The target is a DUF1844 domain-containing protein from Deinococcus.

Target sequence: MPHPDFVGLVNSLQATAEAALGDLNAATASAARDGLLEGSRARQTAQRSLNLLTMLADKTRGNLDFTEAQLLTDAIAALRARLGN

Starting minibinder sequence: MSKRILKALKKYAKKFPKKKAKKIKDAYKYLDKVAKDKSFSDKEKMDHYIKFYHMLVKRLGFSKKDAKEIIDDFVKIVND

Folding the sequences together gives this model.
Amino acid sequence: MPHPDFVGLVNSLQATAEAALGDLNAATASAARDGLLEGSRARQTAQRSLNLLTMLADKTRGNLDFTEAQLLTDAIAALRARLGN
Amino acid sequence: MSKRILKALKKYAKKFPKKKAKKIKDAYKYLDKVAKDKSFSDKEKMDHYIKFYHMLVKRLGFSKKDAKEIIDDFVKIVND
Repeated sequence: MPHPDFVGLVNSLQATAEAALGDLNAATASAARDGLLEGSRARQTAQRSLNLLTMLADKTRGNLDFTEAQLLTDAIAALRARLGN
Repeated sequence: MSKRILKALKKYAKKFPKKKAKKIKDAYKYLDKVAKDKSFSDKEKMDHYIKFYHMLVKRLGFSKKDAKEIIDDFVKIVND
């Protein structure tokens, strides 16, 4: 049975990153100069979440059930795709 | 799941501790749904098989040798 706090943490980190990436799209549309500064901070926030998820994967290797492993794998893959990593 | 998949799972239940054998069973259940899903191309199905090989190694604590055997057995059975 997946641990609800682990699931909640992974979902929260992914949501934070996805929200930041949504802000990046809005900033780009609104103003060129301000959008570049806001875009850099939004990308940094999303990258930080991806780094945290990657750290969780390394620290939990072999200690996850199948559902936890699948959730974590999908979250990392989705954010890498969005960030061009 | 087919009788051949269930036979492979019985082999792994004897080879691995209960918790690891359950992870293989859960992976096979998911991959069986992928293999039967007519909306997936052969490439998309293979991409799922490769993803689960990596998940076995990188997340679930299997050796590369064991993960390769587990996924190769599944692919051989469903492509027969």

All structures and binding effects described here are computed rather than measured.

The first design changes the binder's F to N at position 52, in helix 3, where the phenylalanine rests against target F66. Following this substitution, the complex is predicted to be about equally stable, and the starting design remains the running best. The asparagine only grazes target F66, which suggests that a ring is dispensable here in this background.

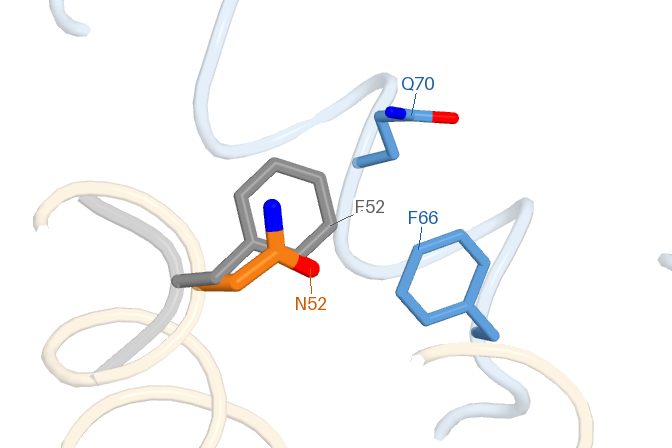
F to N at position 52 beside target F66 and Q70, with the old side chain gray, the new one orange and target residues blue. These views use one predicted model apiece and draw its polar contacts as dashes; the discussion ignores those that don't recur across predictions.

The next design changes F to K at position 52, replacing the same contact with target F66. The predicted effect on binding is negative, and the substitution is dropped. No reliable bound arrangement emerges. Since neutral asparagine is tolerated, the likely problem is a charge beside the target's nonpolar ring.

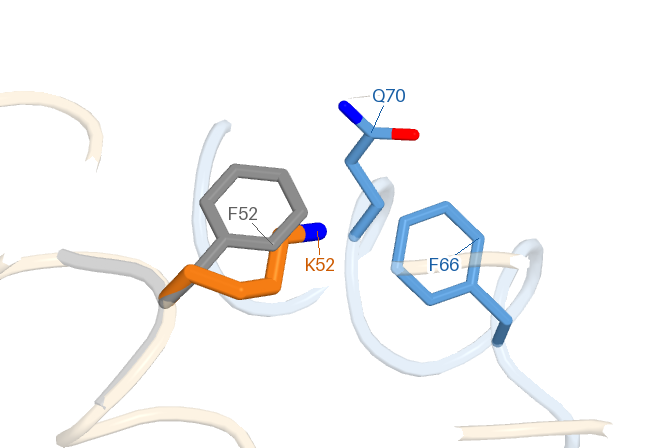
F to K at position 52, laid onto the earlier design's pose, with target F66 and Q70.

Another design changes G to Y at position 61, a binder loop residue that brushes target R61 and G62. With this substitution, the binder is expected to hold the target less firmly, so glycine stays. The variant's placement is uncertain. The loop may need glycine's backbone freedom, or it may lack room for a ring.

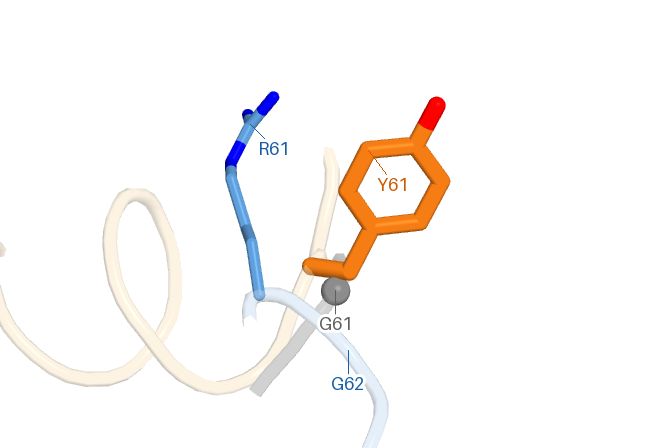
G to Y at position 61, near target R61 and G62.

In binder helix 2, a design changes Y to L at position 30, where the tyrosine lies against target F66 and Q70. The binder is predicted to underperform the running best, and tyrosine is kept. The new contacts cannot be assigned reliably, but a shorter, branched leucine plausibly fails to span both target residues.

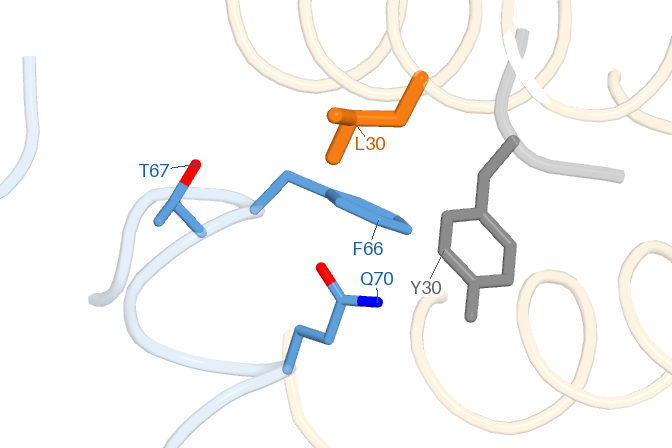
Y to L at position 30, with target F66, T67 and Q70.

Two helix 2 substitutions come together: K to H at position 23 and A to L at position 27. The lysine hydrogen-bonds to the backbone of target G62 and L64, and the alanine touches target F66. The binder bearing both is predicted to stick better than the running best and takes its place.

Binder H23 sits against target D65, and binder L27 against target F66. Elsewhere, binder K51 gains contact with target T73, and binder F52 with target Q70. Leucine may cover the target's ring more fully than alanine, though neither substitution can be credited alone.

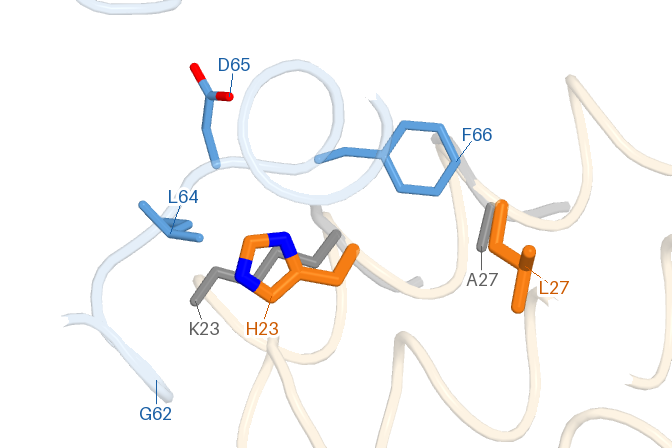
K to H at position 23 and A to L at position 27, with target G62, L64, D65 and F66.

On this background, a design changes Y to F at position 30, where the tyrosine contacts target F66. The predictions make this a loser for binding, and it is set aside. The bound arrangement is unresolved. Only the hydroxyl is removed, so that group probably contributes something a bare ring cannot.

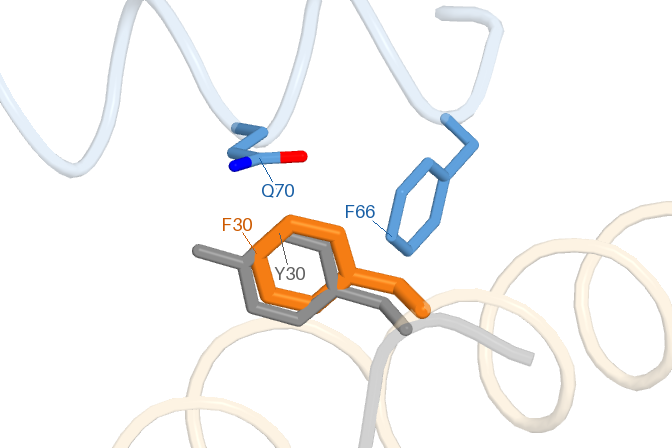
Y to F at position 30, with target F66 and Q70.

In binder helix 3, a design changes K to D at position 58, where the lysine makes only glancing contact with target R61. Following this substitution, the modelled complex is more stable, and the design becomes the running best. The aspartate's contact is just as light, so contacts do not explain the gain. Removing a positive charge near the target's arginine may relieve repulsion.

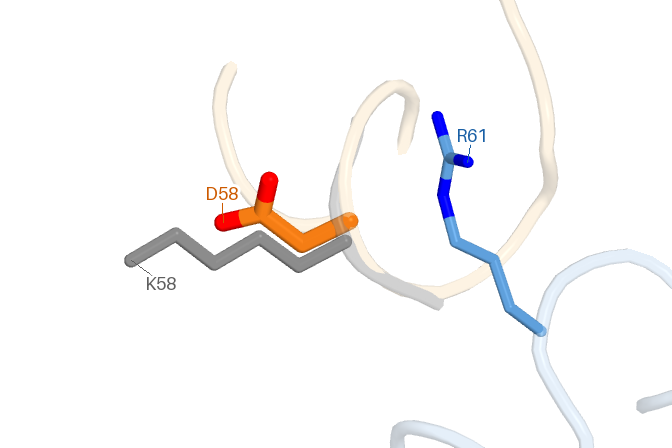
K to D at position 58, near target R61.

The next design changes K to N at position 51. This helix 3 lysine forms a salt bridge with target D74 and leans on target T73. The computed effect on binding is strongly negative, so lysine stays. The variant finds no dependable placement, probably because asparagine has neither the charge nor the reach to pair with target D74.

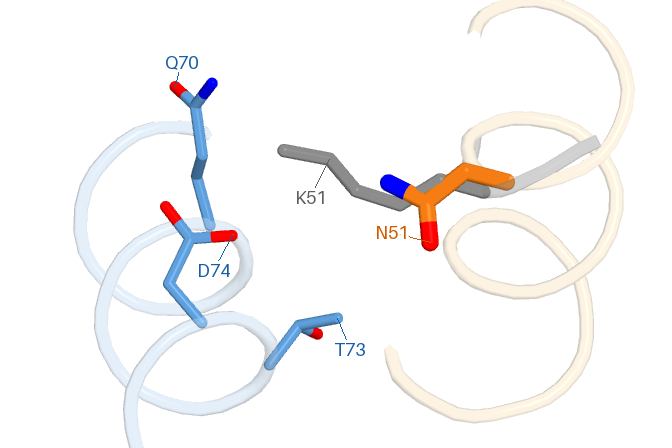
K to N at position 51, with target Q70, T73 and D74.

Another design changes F to I at position 62, a binder loop residue that scarcely reaches target R61. With this substitution, the binder is predicted to hold the target far less firmly, and phenylalanine is retained. The complex is poorly defined, and so faint an original contact cannot explain the loss. The ring may instead support the binder's own fold.

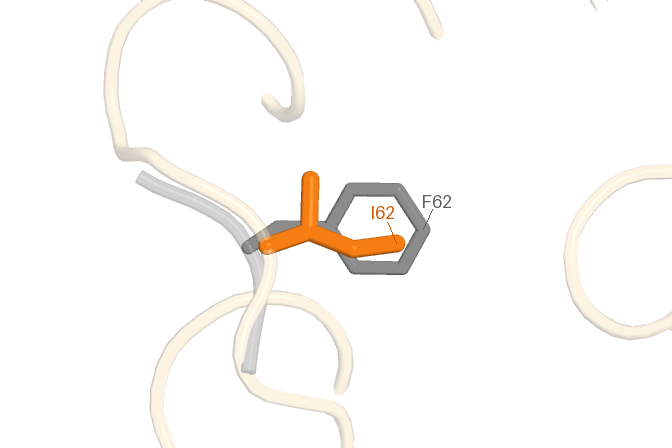
F to I at position 62, with no target residue close enough to be drawn.

One design pairs F to I at position 52 with L to E at position 60, both in helix 3. The phenylalanine contacts target F66 and Q70, and the leucine contacts target A69. The binder is predicted to underperform the running best by a wide margin, and neither substitution is kept. No trustworthy pose emerges. A charge against nonpolar target A69 could be costly, but the two effects cannot be separated.

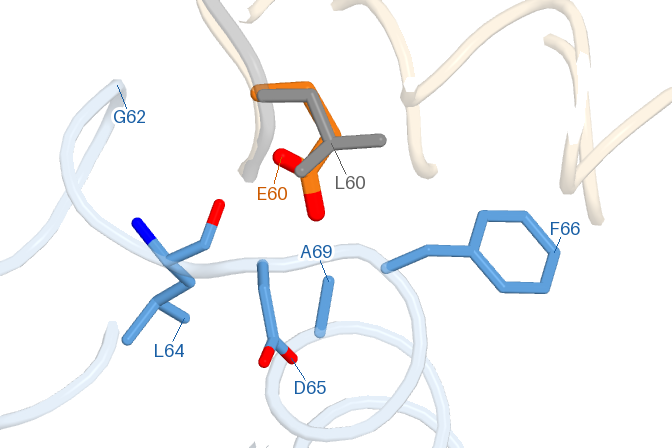
L to E at position 60, laid onto the earlier design's pose, with target G62, L64, D65, F66 and A69.

A further design changes F to D at position 52, replacing the ring that meets target F66 and Q70. The binder bearing it is expected to stick far worse than the running best, which stands. The aspartate makes no lasting target contact, and binder R59 loses a hydrogen bond to target T73. As with lysine, a charged group seems ill suited to this nonpolar spot.

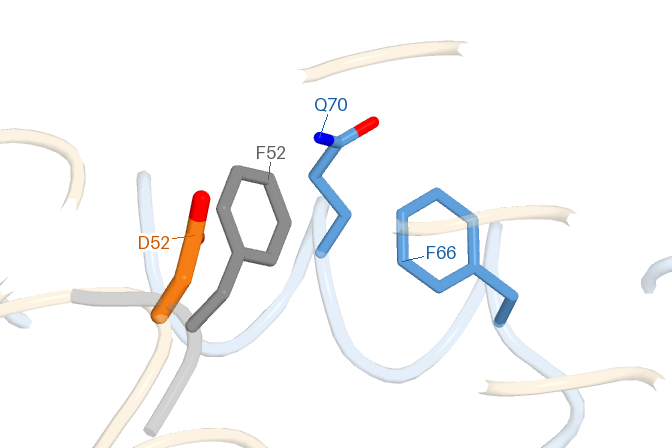
F to D at position 52, with target F66 and Q70.

The next design changes L to V at position 60, where the leucine rests on target A69. By prediction, this is a heavy loser for binding, and leucine stays. The valine only skims target G62 through D65 and A69. New backbone hydrogen bonds join binder D58 to target G62, and binder R59 to target N63 and L64. Meanwhile, binder K19, H23 and V57 lose their hydrogen bonds to target G62, L64 and R61, respectively. The shorter side chain appears to seat the binder differently, and less favorably, on the target loop.

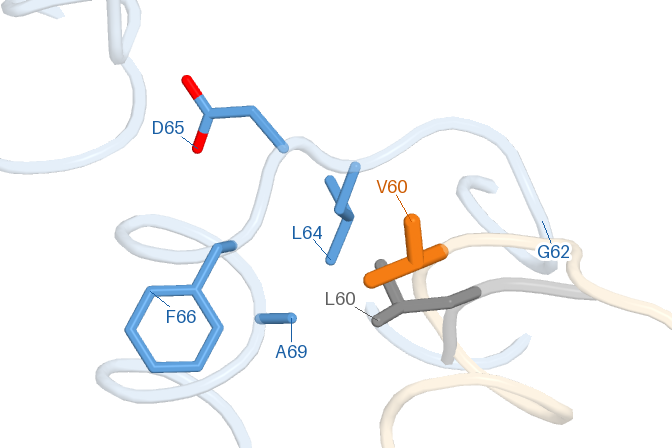
L to V at position 60, with target G62, L64, D65, F66 and A69.

With binder D58 now present, a design again changes Y to F at position 30, where the tyrosine lies on target F66. Following this substitution, the computed complex is less stable, and the running best is unchanged. The phenylalanine keeps the contact with target F66, which points to the missing hydroxyl as the cause.

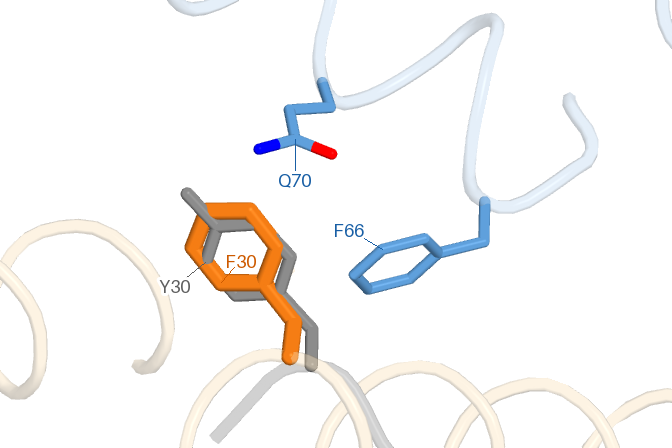
Y to F at position 30, beside target F66 and Q70.

Another design changes D to F at position 58, where the aspartate lightly touches target R61. The predicted effect on binding is about neutral, and aspartate is carried forward. Phenylalanine likewise only brushes that arginine. That such different residues perform alike suggests that losing the lysine matters more than gaining a negative charge.

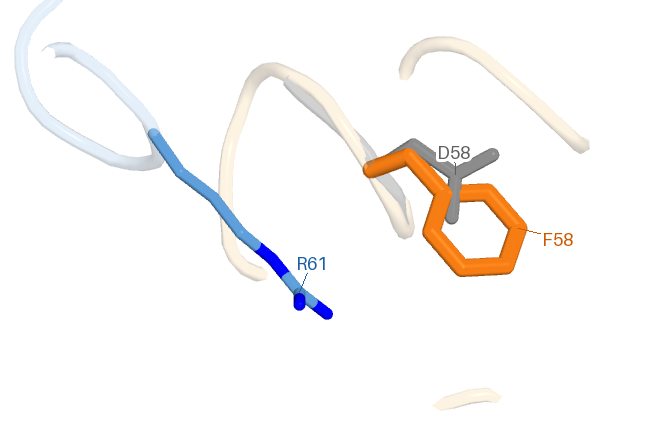
D to F at position 58, near target R61.

One design combines D to N at position 26 with K to M at position 51. The helix 2 aspartate sits against target F66, while the lysine touches target T73 and pairs with target D74. With these substitutions, the binder is expected to hold the target much less firmly, and both are dropped. Its position on the target is unclear. Methionine cannot form the salt bridge, a likely cause, although the substitution at position 26 may contribute.

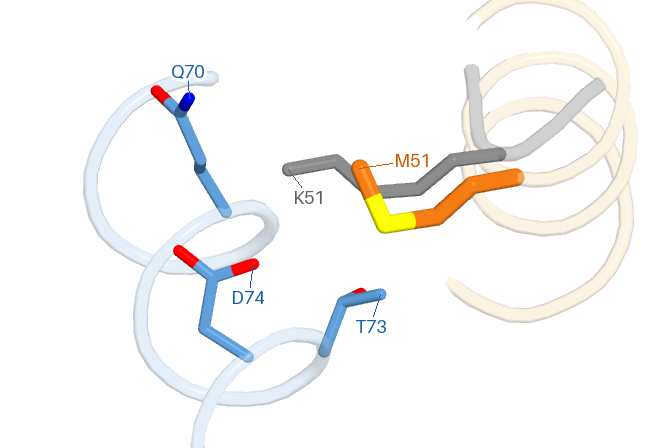
K to M at position 51, with target Q70, T73 and D74.

A separate design changes K to Y at position 51, replacing the same partner of target T73 and D74. The binder is predicted to fall far short of the running best, so lysine remains. No convincing bound arrangement is found. Tyrosine is long and can hydrogen-bond, but apparently this does not make up for the positive charge.

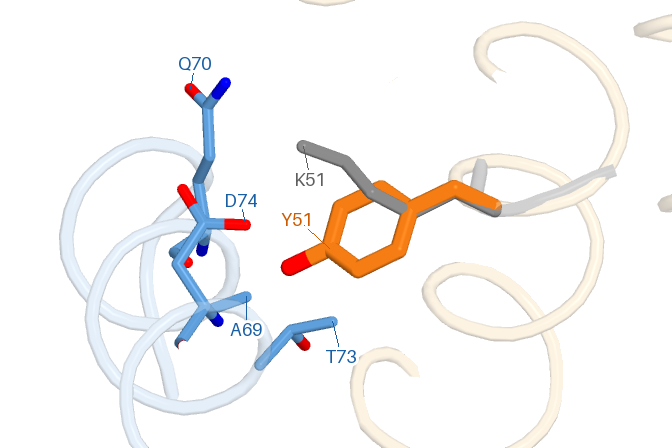
K to Y at position 51, laid onto the earlier design's pose, with target A69, Q70, T73 and D74.

In binder helix 2, a design changes H to N at position 23. The histidine hydrogen-bonds to the backbone of target L64 and lies against target D65. The binder bearing this substitution is predicted to stick better than the running best and replaces it.

Asparagine keeps both contacts and adds a hydrogen bond to the backbone of target F66. Binder K19 moves its hydrogen bond from the backbone of target G62 to that of N63, and binder K19 and L60 both gain contact with target L64. A compact amide that can both donate and accept hydrogen bonds probably suits this stretch of backbone.

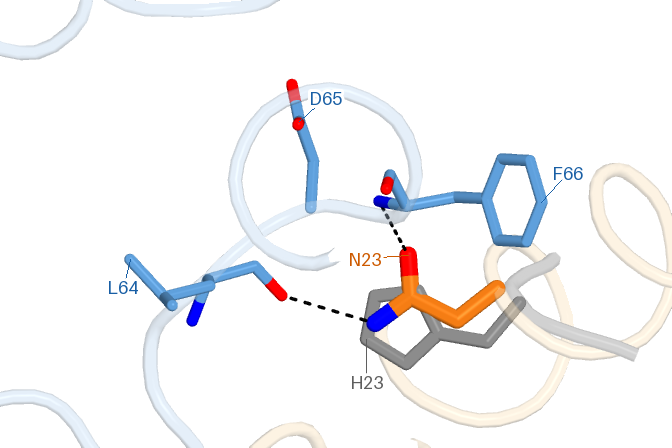
H to N at position 23, with target L64, D65 and F66.

The best design overall differs from the start by K to N at position 23, A to L at position 27 and K to D at position 58. It is predicted to bind far better than the start, and its interface is modelled with confidence.

Final sequence: MSKRILKALKKYAKKFPKKKAKNIKDLYKYLDKVAKDKSFSDKEKMDHYIKFYHMLVDRLGFSKKDAKEIIDDFVKIVND

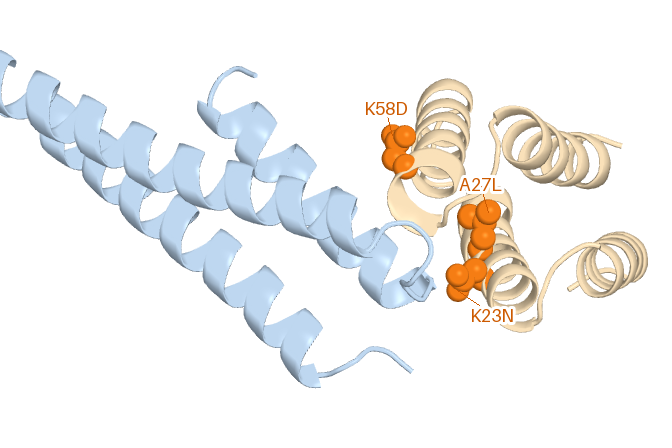
The whole final complex, with the target pale blue, the binder pale orange and the side chains that differ from the start as orange spheres.

The predictions favor a binder that surrounds target F66, here with binder D26, L27, Y30, F52 and M55. Position 30 prefers tyrosine to leucine or phenylalanine, probably because it offers both a ring and a hydroxyl; in the final model it hydrogen-bonds to target Q70. Leucine fits at position 27, though it is never tested alone. Position 52 favors an uncharged side chain, with asparagine matching phenylalanine in the starting background. Beside this patch, position 51 favors lysine, whose length and charge suit target D74.

Along the target loop from R61 to D65, the models favor hydrogen bonds from binder K19 and N23 and from the backbone of binder V57 and R59, with a small amide preferred at position 23. Position 60 favors a leucine that reaches target L64 and A69. The predictions argue against a charge at binder position 52, lysine at 58, a shorter side chain at 60 and loss of the salt bridge at 51. They also favor keeping binder G61 and F62, even though these loop residues hardly touch the target.